Edits to a nanobody against a Microbacteriaceae decarboxylase

The target was 2-oxo-4-hydroxy-4-carboxy-5-ureidoimidazoline decarboxylase from Microbacteriaceae.

Target sequence: MLNLQPSELRELLVPCLAVPRWVDEVVDAAPYDSVDSLLAGARHAATPLSPAEVAEALAEHPRIGEKPAGEGAAQNFSRGEQASTDADDAVVNAGLAEGNAEYEHRFGRIFLVRAKGRTRAEILGELRRRMLLDDATELQIVGAELADIALLRLETSLEQLS

Starting nanobody, numbered sequentially along the chain: QVQLVESGGGVVQTGDSLMLSCTVSGHLFVIYPIGWFRQTPRKQREFVAAIRWSADTTIYGNSVKGRFTVSRDNAKNMVYLRMNSLKPEDTAVYFCAVIDYMSGGPVKESQVKYWGQGTQVTVSS

Structure prediction before any mutation:
């Protein structure tokens, strides 16, 4: 049913999650009977991501409140995901800038959250909560957030093909 | 084609157990957390439980923690709510919900993307 060549599928997957193992695994399991089976396969392949794979994925993500640099599907996803009614709130944005710096100091990586559908105030609350968690728990959450982002992006890309 | 179809509601006695089921559209099932809310004759829906796909996956409302268990069957695209040690105050309409996101605490009604139609649970004294 789903008629995608391996190269076409790879082009859809890379902007969703820049983890070569994940992309290869999802492509290698093609062909897929349906959008649902592709999404299920993509989810399973990202559950879990290793610590090294989390690091690979984070290299492609801007901080909340930063404009993505450059052009491309991943950068366009990032810009859309950060759209919110409070994007110009100076107090919230100052809190996010301070929180991002504190988080990076503590954990040695950027703060990553599934931003689509949330206000910046909600994201700041999540940052403050997660700052209090131990590193192992927080790393597991980062991996889960990356997988959620990947599936949302893949769904969007697949909707645009139809 | 959003589908959330609850089943399993009914009338039971205090102390009984009951299991609710929710069938969820495949694409929603793999993308979003799925959960349960309930509504008494009061105005607001109360969060009951939610489960996400990924590890460390369940959150419970304080009033049901220890008595209720949420689980999922990935092969059937189903989420379950097993309710043990039922009390009259558990009487409510129970709604399956597709949740936009989960954080570390109870899910707010404003985070729900899609609601099921609801199923009545009545616990007699």
């Amino acid at each position: 049913m789903l008629n995608l060549q391996p190269s076409e599928l790879r082009e859809l997957l890379v902007p969703c999650l820049a983890v070569p193992r994940w992309v290869d695994e999802v492509v290698d399991a093609a062909p897929y009977d349906s959008v649902d089976s592709l999404l299920a396969g993509a989810r399973h392949a990202a559950t879990p991501l290793s610590p090294a794979e989390v690091a690979e994925a984070l290299a492609e993500h801007p901080r909340i409140g930063e404009k993505p640099a450059g052009e491309g599907a991943a950068q366009n996803f990032s810009r859309g995901e950060q759209a919110s009614t409070d994007a110009d709130d100076a107090v919230v944005n100052a809190g996010l800038a301070e929180g991002n710096a504190e988080y990076e100091h503590r954990f040695g990586r950027i703060f990553l959250v599934r931003a689509k559908g949330r206000t910046r105030a909600e994201i700041l609350g999540e940052l403050r909560r997660r700052m209090l968690l131990d590193d192992a728990t927080e790393l597991q959450i980062v991996g889960a957030e990356l997988a959620d982002i990947a599936l949302l992006r893949l769904e969007t890309s697949l909707e645009q093909l139809s | 084609q959003v589908q959330l179809v609850e089943s399993g509601g009914g009338v039971v006695q205090t102390g009984d157990s009951l299991m609710l089921s929710c069938t969820v559209s495949g694409h929603l099932f793999v993308i979003y957390p799925i959960g349960w809310f309930r509504q008494t004759p009061r105005k607001q829906r109360e969060f009951v439980a939610a489960i996400r796909w990924s590890a460390d996956t369940t959150i419970y409302g304080n009033s049901v923690k220890g008595r209720f268990t949420v689980s999922r069957d990935n092969a059937k695209n189903m989420v379950y709510l097993r309710m043990n040690s039922l009390k009259p105050e558990d009487t409510a309409v129970y709604f399956c919900a597709v949740i936009d996101y989960m954080s570390g605490g109870p899910v707010k009604e404003s985070q729900v993307k899609y609601w099921g139609q609801g199923t009545q649970v009545t616990v007699s004294s």

All structures and binding effects here were predicted rather than measured, and may be mistaken.

Candidate 1. With serine in place of the binder's Gly26 and alanine in place of Ile31, both in CDR1, the predicted effect was strongly negative. No reliable pose emerged. Gly26 had only grazed the target's Asp36, whereas Ile31 had packed against target Leu152 and Glu155 and made a backbone hydrogen bond to Arg43. The shorter alanine may have left that packing unfilled.

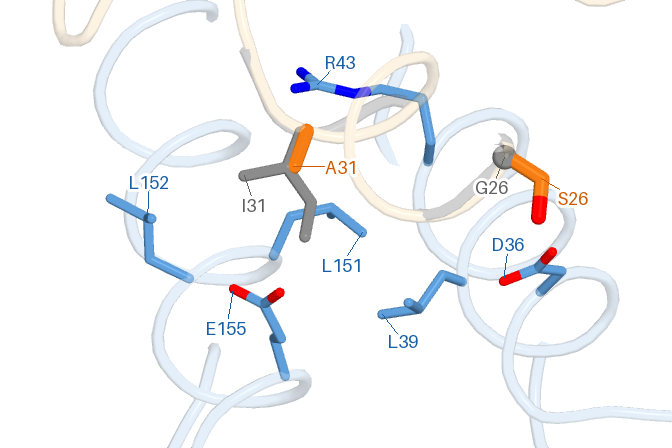
Ala31 and Ser26 laid onto the incumbent's pose near target Asp36, Arg43, Leu152 and Glu155, with old side chains gray, new ones orange and target residues blue. In every panel, a dashed line is a polar contact in that particular model; the text goes by what most predictions agree on, which may be fewer bonds.

Candidate 2. Leucine in place of Ile31 and threonine in place of Ser54 (CDR2) made binding much less likely, by the model. The complex could not be placed with confidence. Leucine keeps isoleucine's bulk but branches differently, so shape may matter beside the target's Leu152. Threonine also added a methyl group where Ser54 had rested on target Ala144.

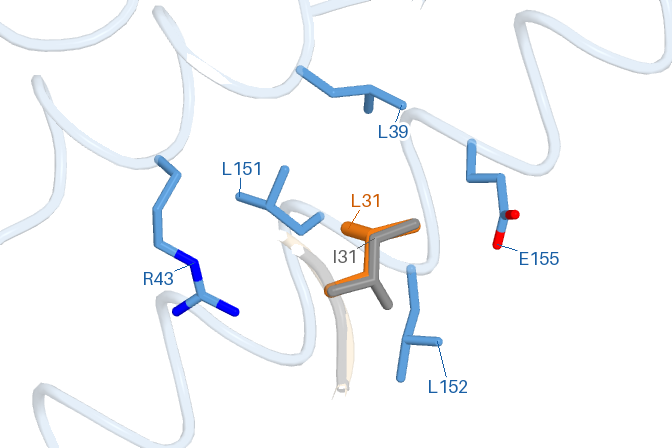
Leu31 laid onto the incumbent's pose near target Leu39, Arg43, Leu152 and Glu155.

Candidate 3. For phenylalanine in place of Tyr32 and tyrosine in place of Arg52, the predicted effect was negative. Phe32 still packed on the target's Leu152. Arg52 had formed salt bridges with target Glu145 and Asp148, while Tyr52 lay against Asp148 and hydrogen-bonded to it and to the Ala144 backbone. Binder Ser103 gained a backbone hydrogen bond to target Arg129, but neutral bonds perhaps compensated poorly for the lost charge pairing.

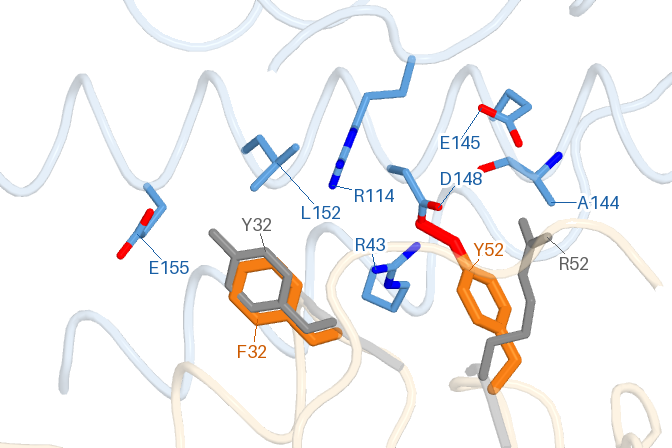
Tyr52 and Phe32 with target Ala144, Glu145, Asp148 and Leu152.

Candidate 4. Serine in place of Asp100 and asparagine in place of Tyr101, both in CDR3, had a large negative predicted effect. No dependable pose was found. Asp100 had held the target's Arg114 by a salt bridge and a backbone hydrogen bond, and Tyr101 had packed on target Arg118 and hydrogen-bonded to Glu122. Losing both the charge and the ring plausibly unmoored the loop.

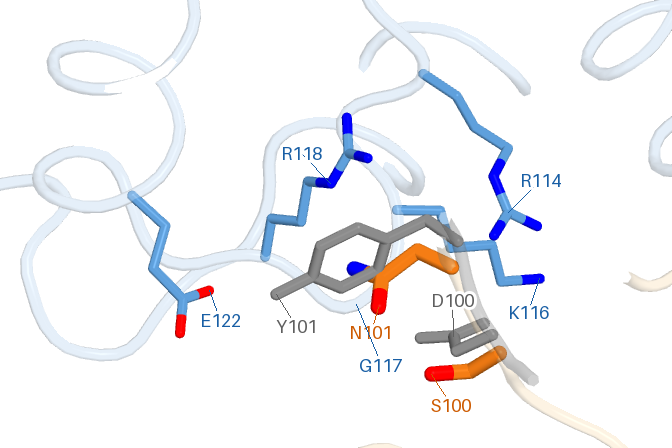
Ser100 and Asn101 with target Arg114, Arg118 and Glu122.

Candidate 5. The binder with isoleucine in place of His27 and lysine in place of Arg52 was far less likely to bind, by the model. Its placement was uncertain. His27 had packed on the target's Leu39 and Glu155, with a backbone hydrogen bond to Asp36. Lysine preserved the charge at position 52, making the lost histidine the likelier cause, although it was not tested alone.

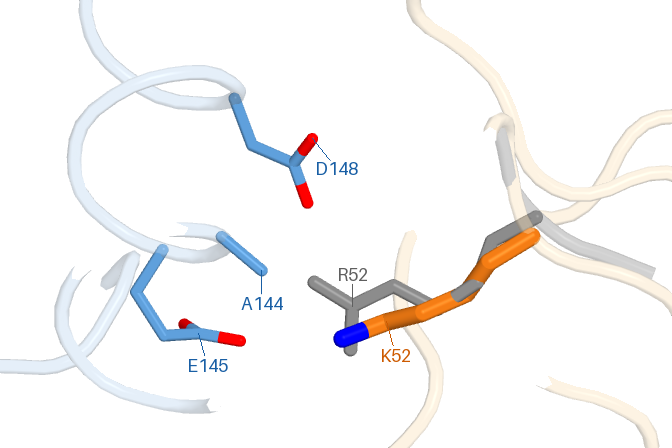
Lys52 laid onto the incumbent's pose near target Ala144, Glu145 and Asp148.

Candidate 6. With leucine in place of Tyr32 and serine in place of Arg52, the predicted effect was strongly negative. The model settled on no convincing pose. The edits removed both the ring covering the target's Leu152 and the positive charge facing its Glu145 and Asp148, and either loss could have mattered.

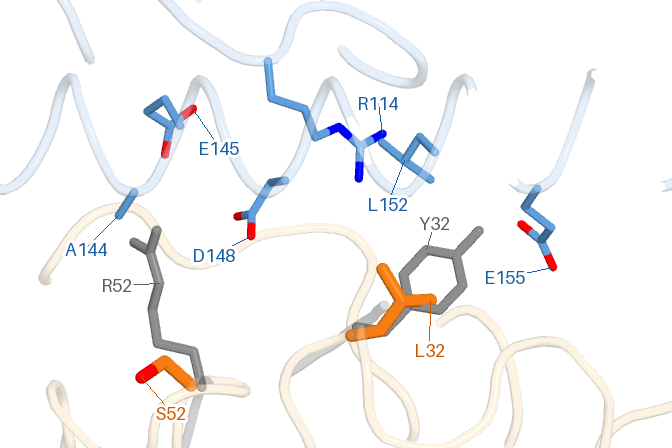
Leu32 and Ser52 laid onto the incumbent's pose near target Glu145, Asp148 and Leu152.

Candidate 7. Lysine in place of His27 and proline in place of Asp100 made binding less likely, by the model. The pose shifted. Lys27 packed on the target's Asp36 without the former backbone bond, and Pro100 gave up target Arg114 and merely brushed Leu152. Binder Val30 traded target Leu39 for packing on Arg43, while binder Ile31 moved from target Leu152 and Glu155 to Asp36 and Ala40. Without the Arg114 anchor, the nanobody may have been freer to slide.

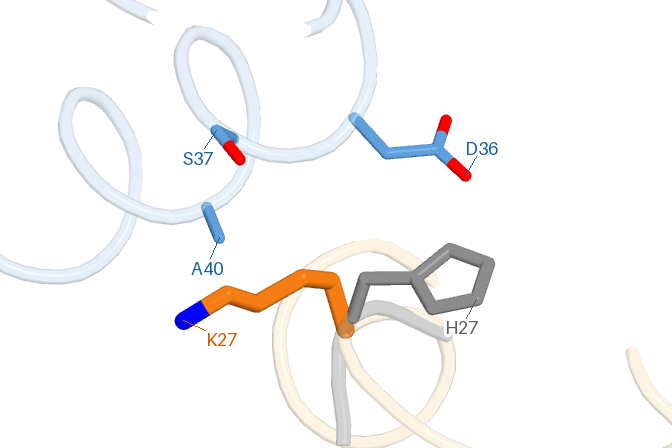
Lys27 near target Asp36, Ser37 and Ala40, with the old binder laid onto the new pose.

Candidate 8. The predicted effect of tyrosine in place of Ser54 and arginine in place of Ser103 was large and negative. No trustworthy pose resulted. Ser54 had sat against the target's Ala144, and Ser103 in CDR3 had hydrogen-bonded to target Glu126. Arginine might pair with that glutamate, but it would also approach target Arg118 and Arg129, and either larger side chain may have lacked room.

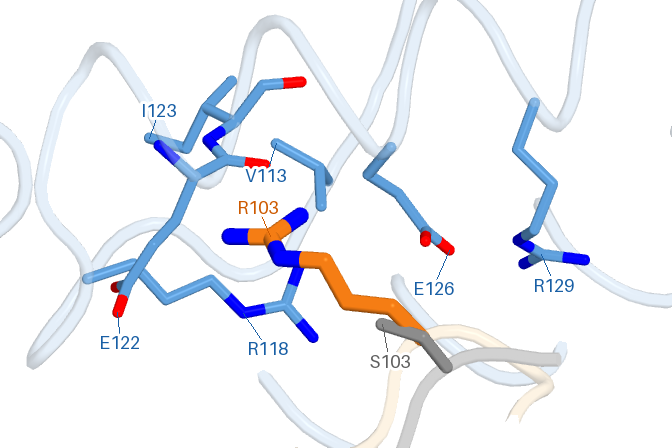
Arg103 laid onto the incumbent's pose near target Arg118, Glu122, Glu126 and Arg129.

Candidate 9. With methionine in place of Gly26 and tryptophan in place of Tyr101, the predicted effect was strongly positive. Met26 packed on the target's Asp36, which glycine had scarcely reached. Trp101 gave up tyrosine's hydrogen bond to target Glu122 but packed on both Glu122 and Arg118, and binder Trp53 gained a hydrogen bond to target Thr47. The broad indole plausibly suited these long charged side chains, though the credit could not be divided. This candidate became the incumbent, carrying both edits forward.

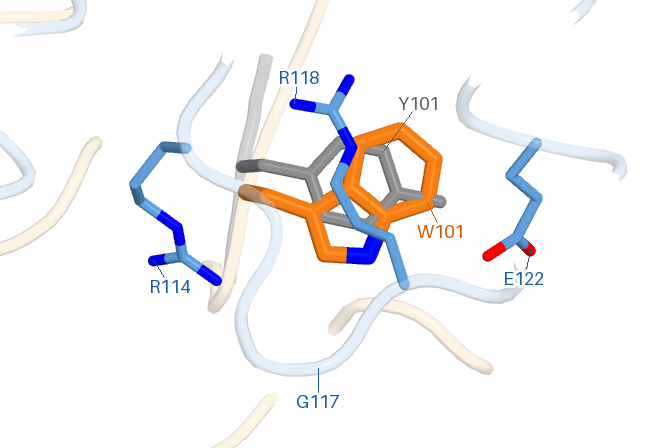
Trp101 with target Arg114, Gly117, Arg118 and Glu122.

Candidate 10. Tyrosine in place of Asp100 and isoleucine in place of Ser103 left the binder much less likely to bind, by the model. Tyr100 kept the backbone hydrogen bond to the target's Arg114 but lost the salt bridge. Ser103 had only skimmed target Arg118, Glu126 and Arg129 in the incumbent, whereas Ile103 pressed on Glu126, probably a poor partner for a nonpolar group. Binder Ala55 also lost its packing on target Gln140.

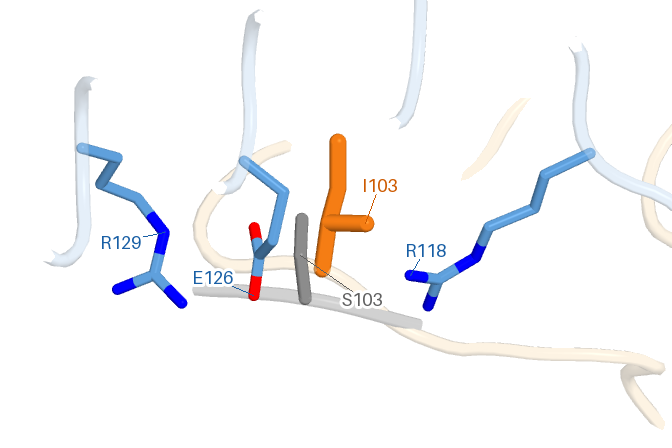
Ile103 with target Arg118, Glu126 and Arg129.

Candidate 11. For lysine in place of Arg52 and tyrosine in place of Asp56, the predicted effect was about neutral. Lys52 retained the salt bridges to the target's Glu145 and Asp148. Asp56 had paired with target Arg129 and packed on Ile141, but also lay near the like-charged Glu126. Tyr56 only grazed target Gln140, which binder Ala55 no longer packed on. Relief of repulsion may have offset the lost contacts, and the incumbent was kept.

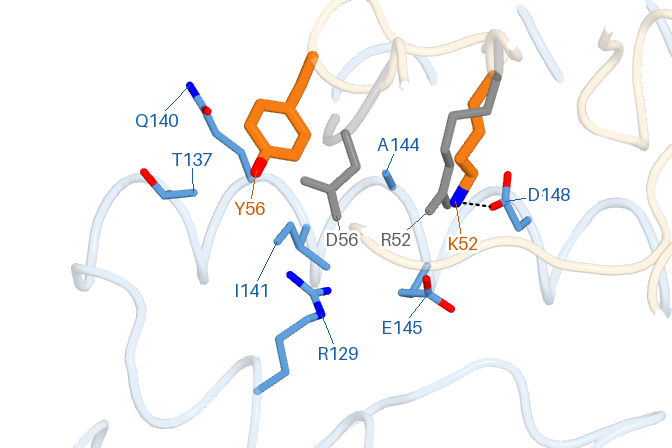
Lys52 and Tyr56 with target Arg129, Gln140, Ile141, Glu145 and Asp148.

Candidate 12. Threonine in place of Ile31 and glutamate in place of Asp100 had a strongly negative predicted effect. There was no reliable pose to inspect. Threonine offered less nonpolar surface to the target's Leu152, and glutamate kept the charge facing target Arg114 but extended its reach. Either could have spoiled a close fit.

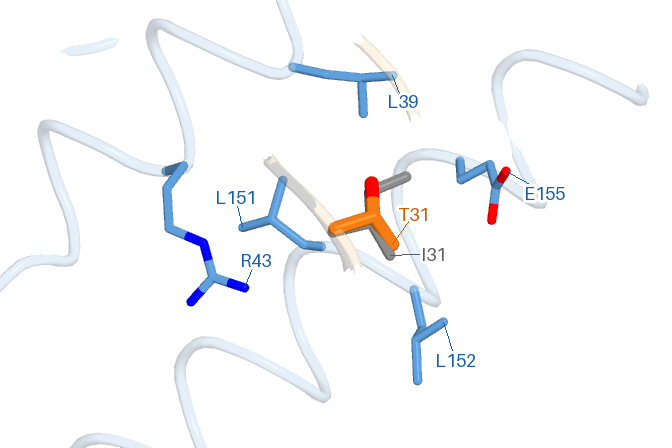
Thr31 laid onto the incumbent's pose near target Leu39, Arg43, Leu152 and Glu155.

Candidate 13. With tyrosine in place of Arg52 and serine in place of Asp56, the nanobody was less likely to bind, by the model. Tyr52 packed on and hydrogen-bonded to the target's Asp148, but the salt bridges were gone. Ser56 made no lasting contact, and binder Ala55 again came away from target Gln140. Since candidate 11 had tolerated losing Asp56, the missing positive charge at position 52 was the likelier cost.

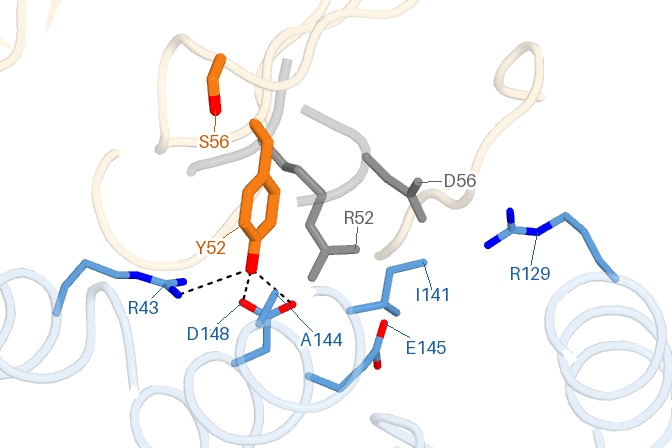
Tyr52 and Ser56 with target Arg129, Ile141, Glu145 and Asp148.

Candidate 14. The predicted effect of glycine in place of Met26 and alanine in place of Val30 was positive. Gly26 gave up methionine's packing on the target's Asp36, while binder His27 regained its backbone hydrogen bond there. Ala30 kept valine's packing on target Leu39 and backbone bond to Arg43, but no longer packed on Ala40 or Arg43. Binder Arg52 lost its salt bridge to target Asp148, and binder Trp53 left target Thr47. The contacts did not readily explain the gain, though a slimmer CDR1 may have seated more easily. This became the incumbent, with Ala30, Trp101 and the restored Gly26.

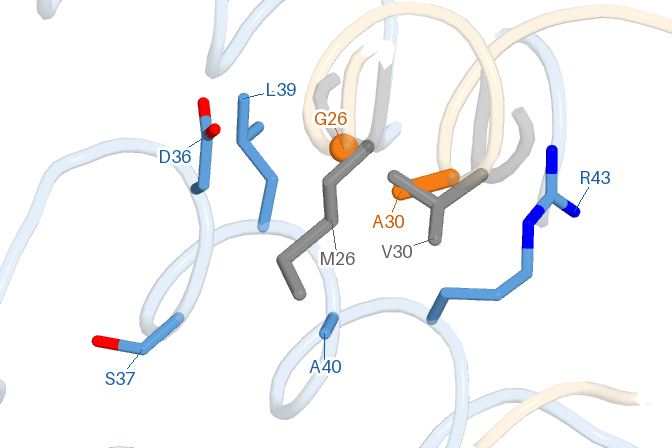
Ala30 and Gly26 with target Asp36, Leu39, Ala40 and Arg43.

Candidate 15. Threonine in place of Tyr32 and serine in place of Asp56 made binding far less likely, by the model. No credible pose was obtained. Asp56 had no persistent contact in this incumbent, so suspicion fell on the loss of the ring against the target's Leu152, consistent with candidate 6.

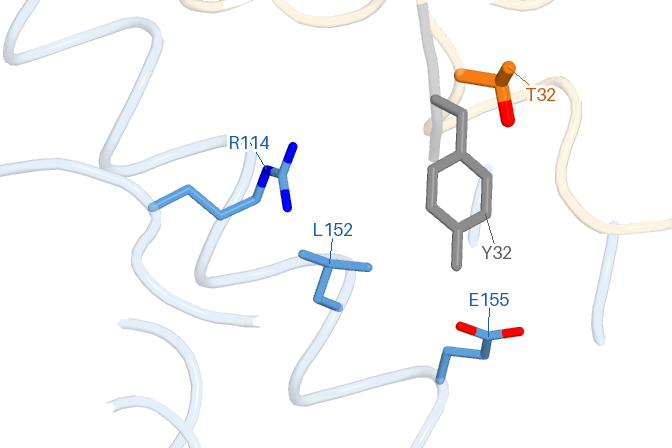
Thr32 with target Arg114, Leu152 and Glu155.

Candidate 16. With glutamine in place of Ala30 and tyrosine in place of Ser103, the predicted effect was large and negative. Gln30 kept alanine's contacts and added packing on the target's Ala40, while Tyr103 packed on target Glu126, which serine had hardly reached. However, binder Ile31 lost its backbone hydrogen bond to target Arg43, suggesting that the added bulk disturbed CDR1.

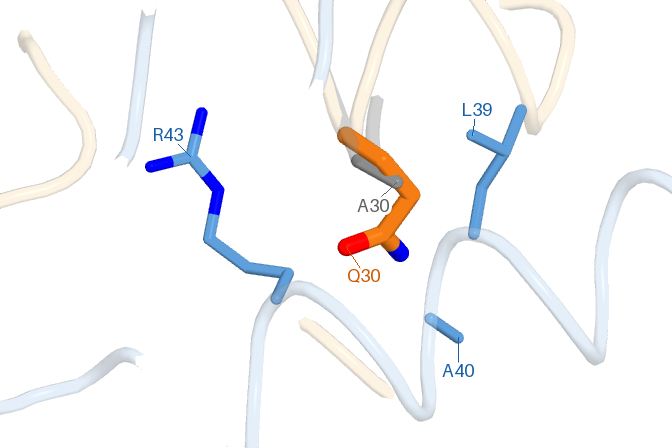
Gln30 with target Leu39, Ala40 and Arg43.

Candidate 17. Leucine in place of Ala30 and tyrosine in place of Gly104 made binding less likely, by the model. Leu30 added packing on the target's Ala40 and Arg43, Tyr104 leaned on target Arg129 where glycine had only brushed it, and binder Arg52 recovered its salt bridge to target Asp148. Yet the backbone bond from binder Ile31 to target Arg43 was again lost, which may have outweighed these additions.

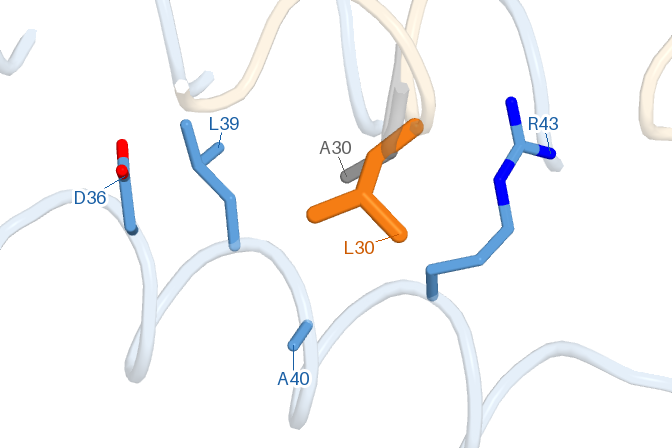
Leu30 with target Asp36, Leu39, Ala40 and Arg43.

The best design was candidate 14, which differed from the start by alanine in place of Val30 and tryptophan in place of Tyr101. By the model, it was far more likely to bind than the starting nanobody, and its interface was predicted with confidence.

Final sequence: QVQLVESGGGVVQTGDSLMLSCTVSGHLFAIYPIGWFRQTPRKQREFVAAIRWSADTTIYGNSVKGRFTVSRDNAKNMVYLRMNSLKPEDTAVYFCAVIDWMSGGPVKESQVKYWGQGTQVTVSS

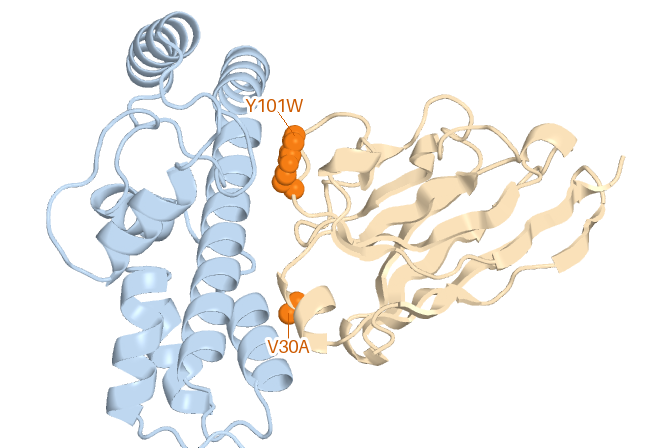
The whole final complex, with the target pale blue, the binder pale orange and the side chains that differ from the start as orange spheres.

The predictions favored an interface carried mainly by CDR1 and CDR3, although paired edits left each position's role an inference. In CDR1, they favored His27 with its backbone bonded to the target's Asp36, a small residue at position 30 against target Leu39, and backbone bonds from positions 30 and 31 to target Arg43. Isoleucine suited position 31, packing on target Leu39, Leu152 and Glu155, and an aromatic ring suited position 32, over Leu152. In CDR3, they favored aspartate at position 100, paired with target Arg114, and tryptophan at 101, across target Arg118 and Glu122. In CDR2, Trp53 packed on target Arg43, and arginine or lysine was preferred at position 52, facing target Glu145 and Asp148, although those salt bridges were not among the final design's main contacts.

The predictions argued against replacing Ile31 or Asp100, even with close relatives, removing the ring at position 32 or the charge at 52, placing side chains longer than valine at 30, and enlarging Ser54, Ser103 or Gly104. Extra packing often accompanied a poorer prediction when the backbone bond from Ile31 to target Arg43 or the salt bridge to target Arg114 was lost.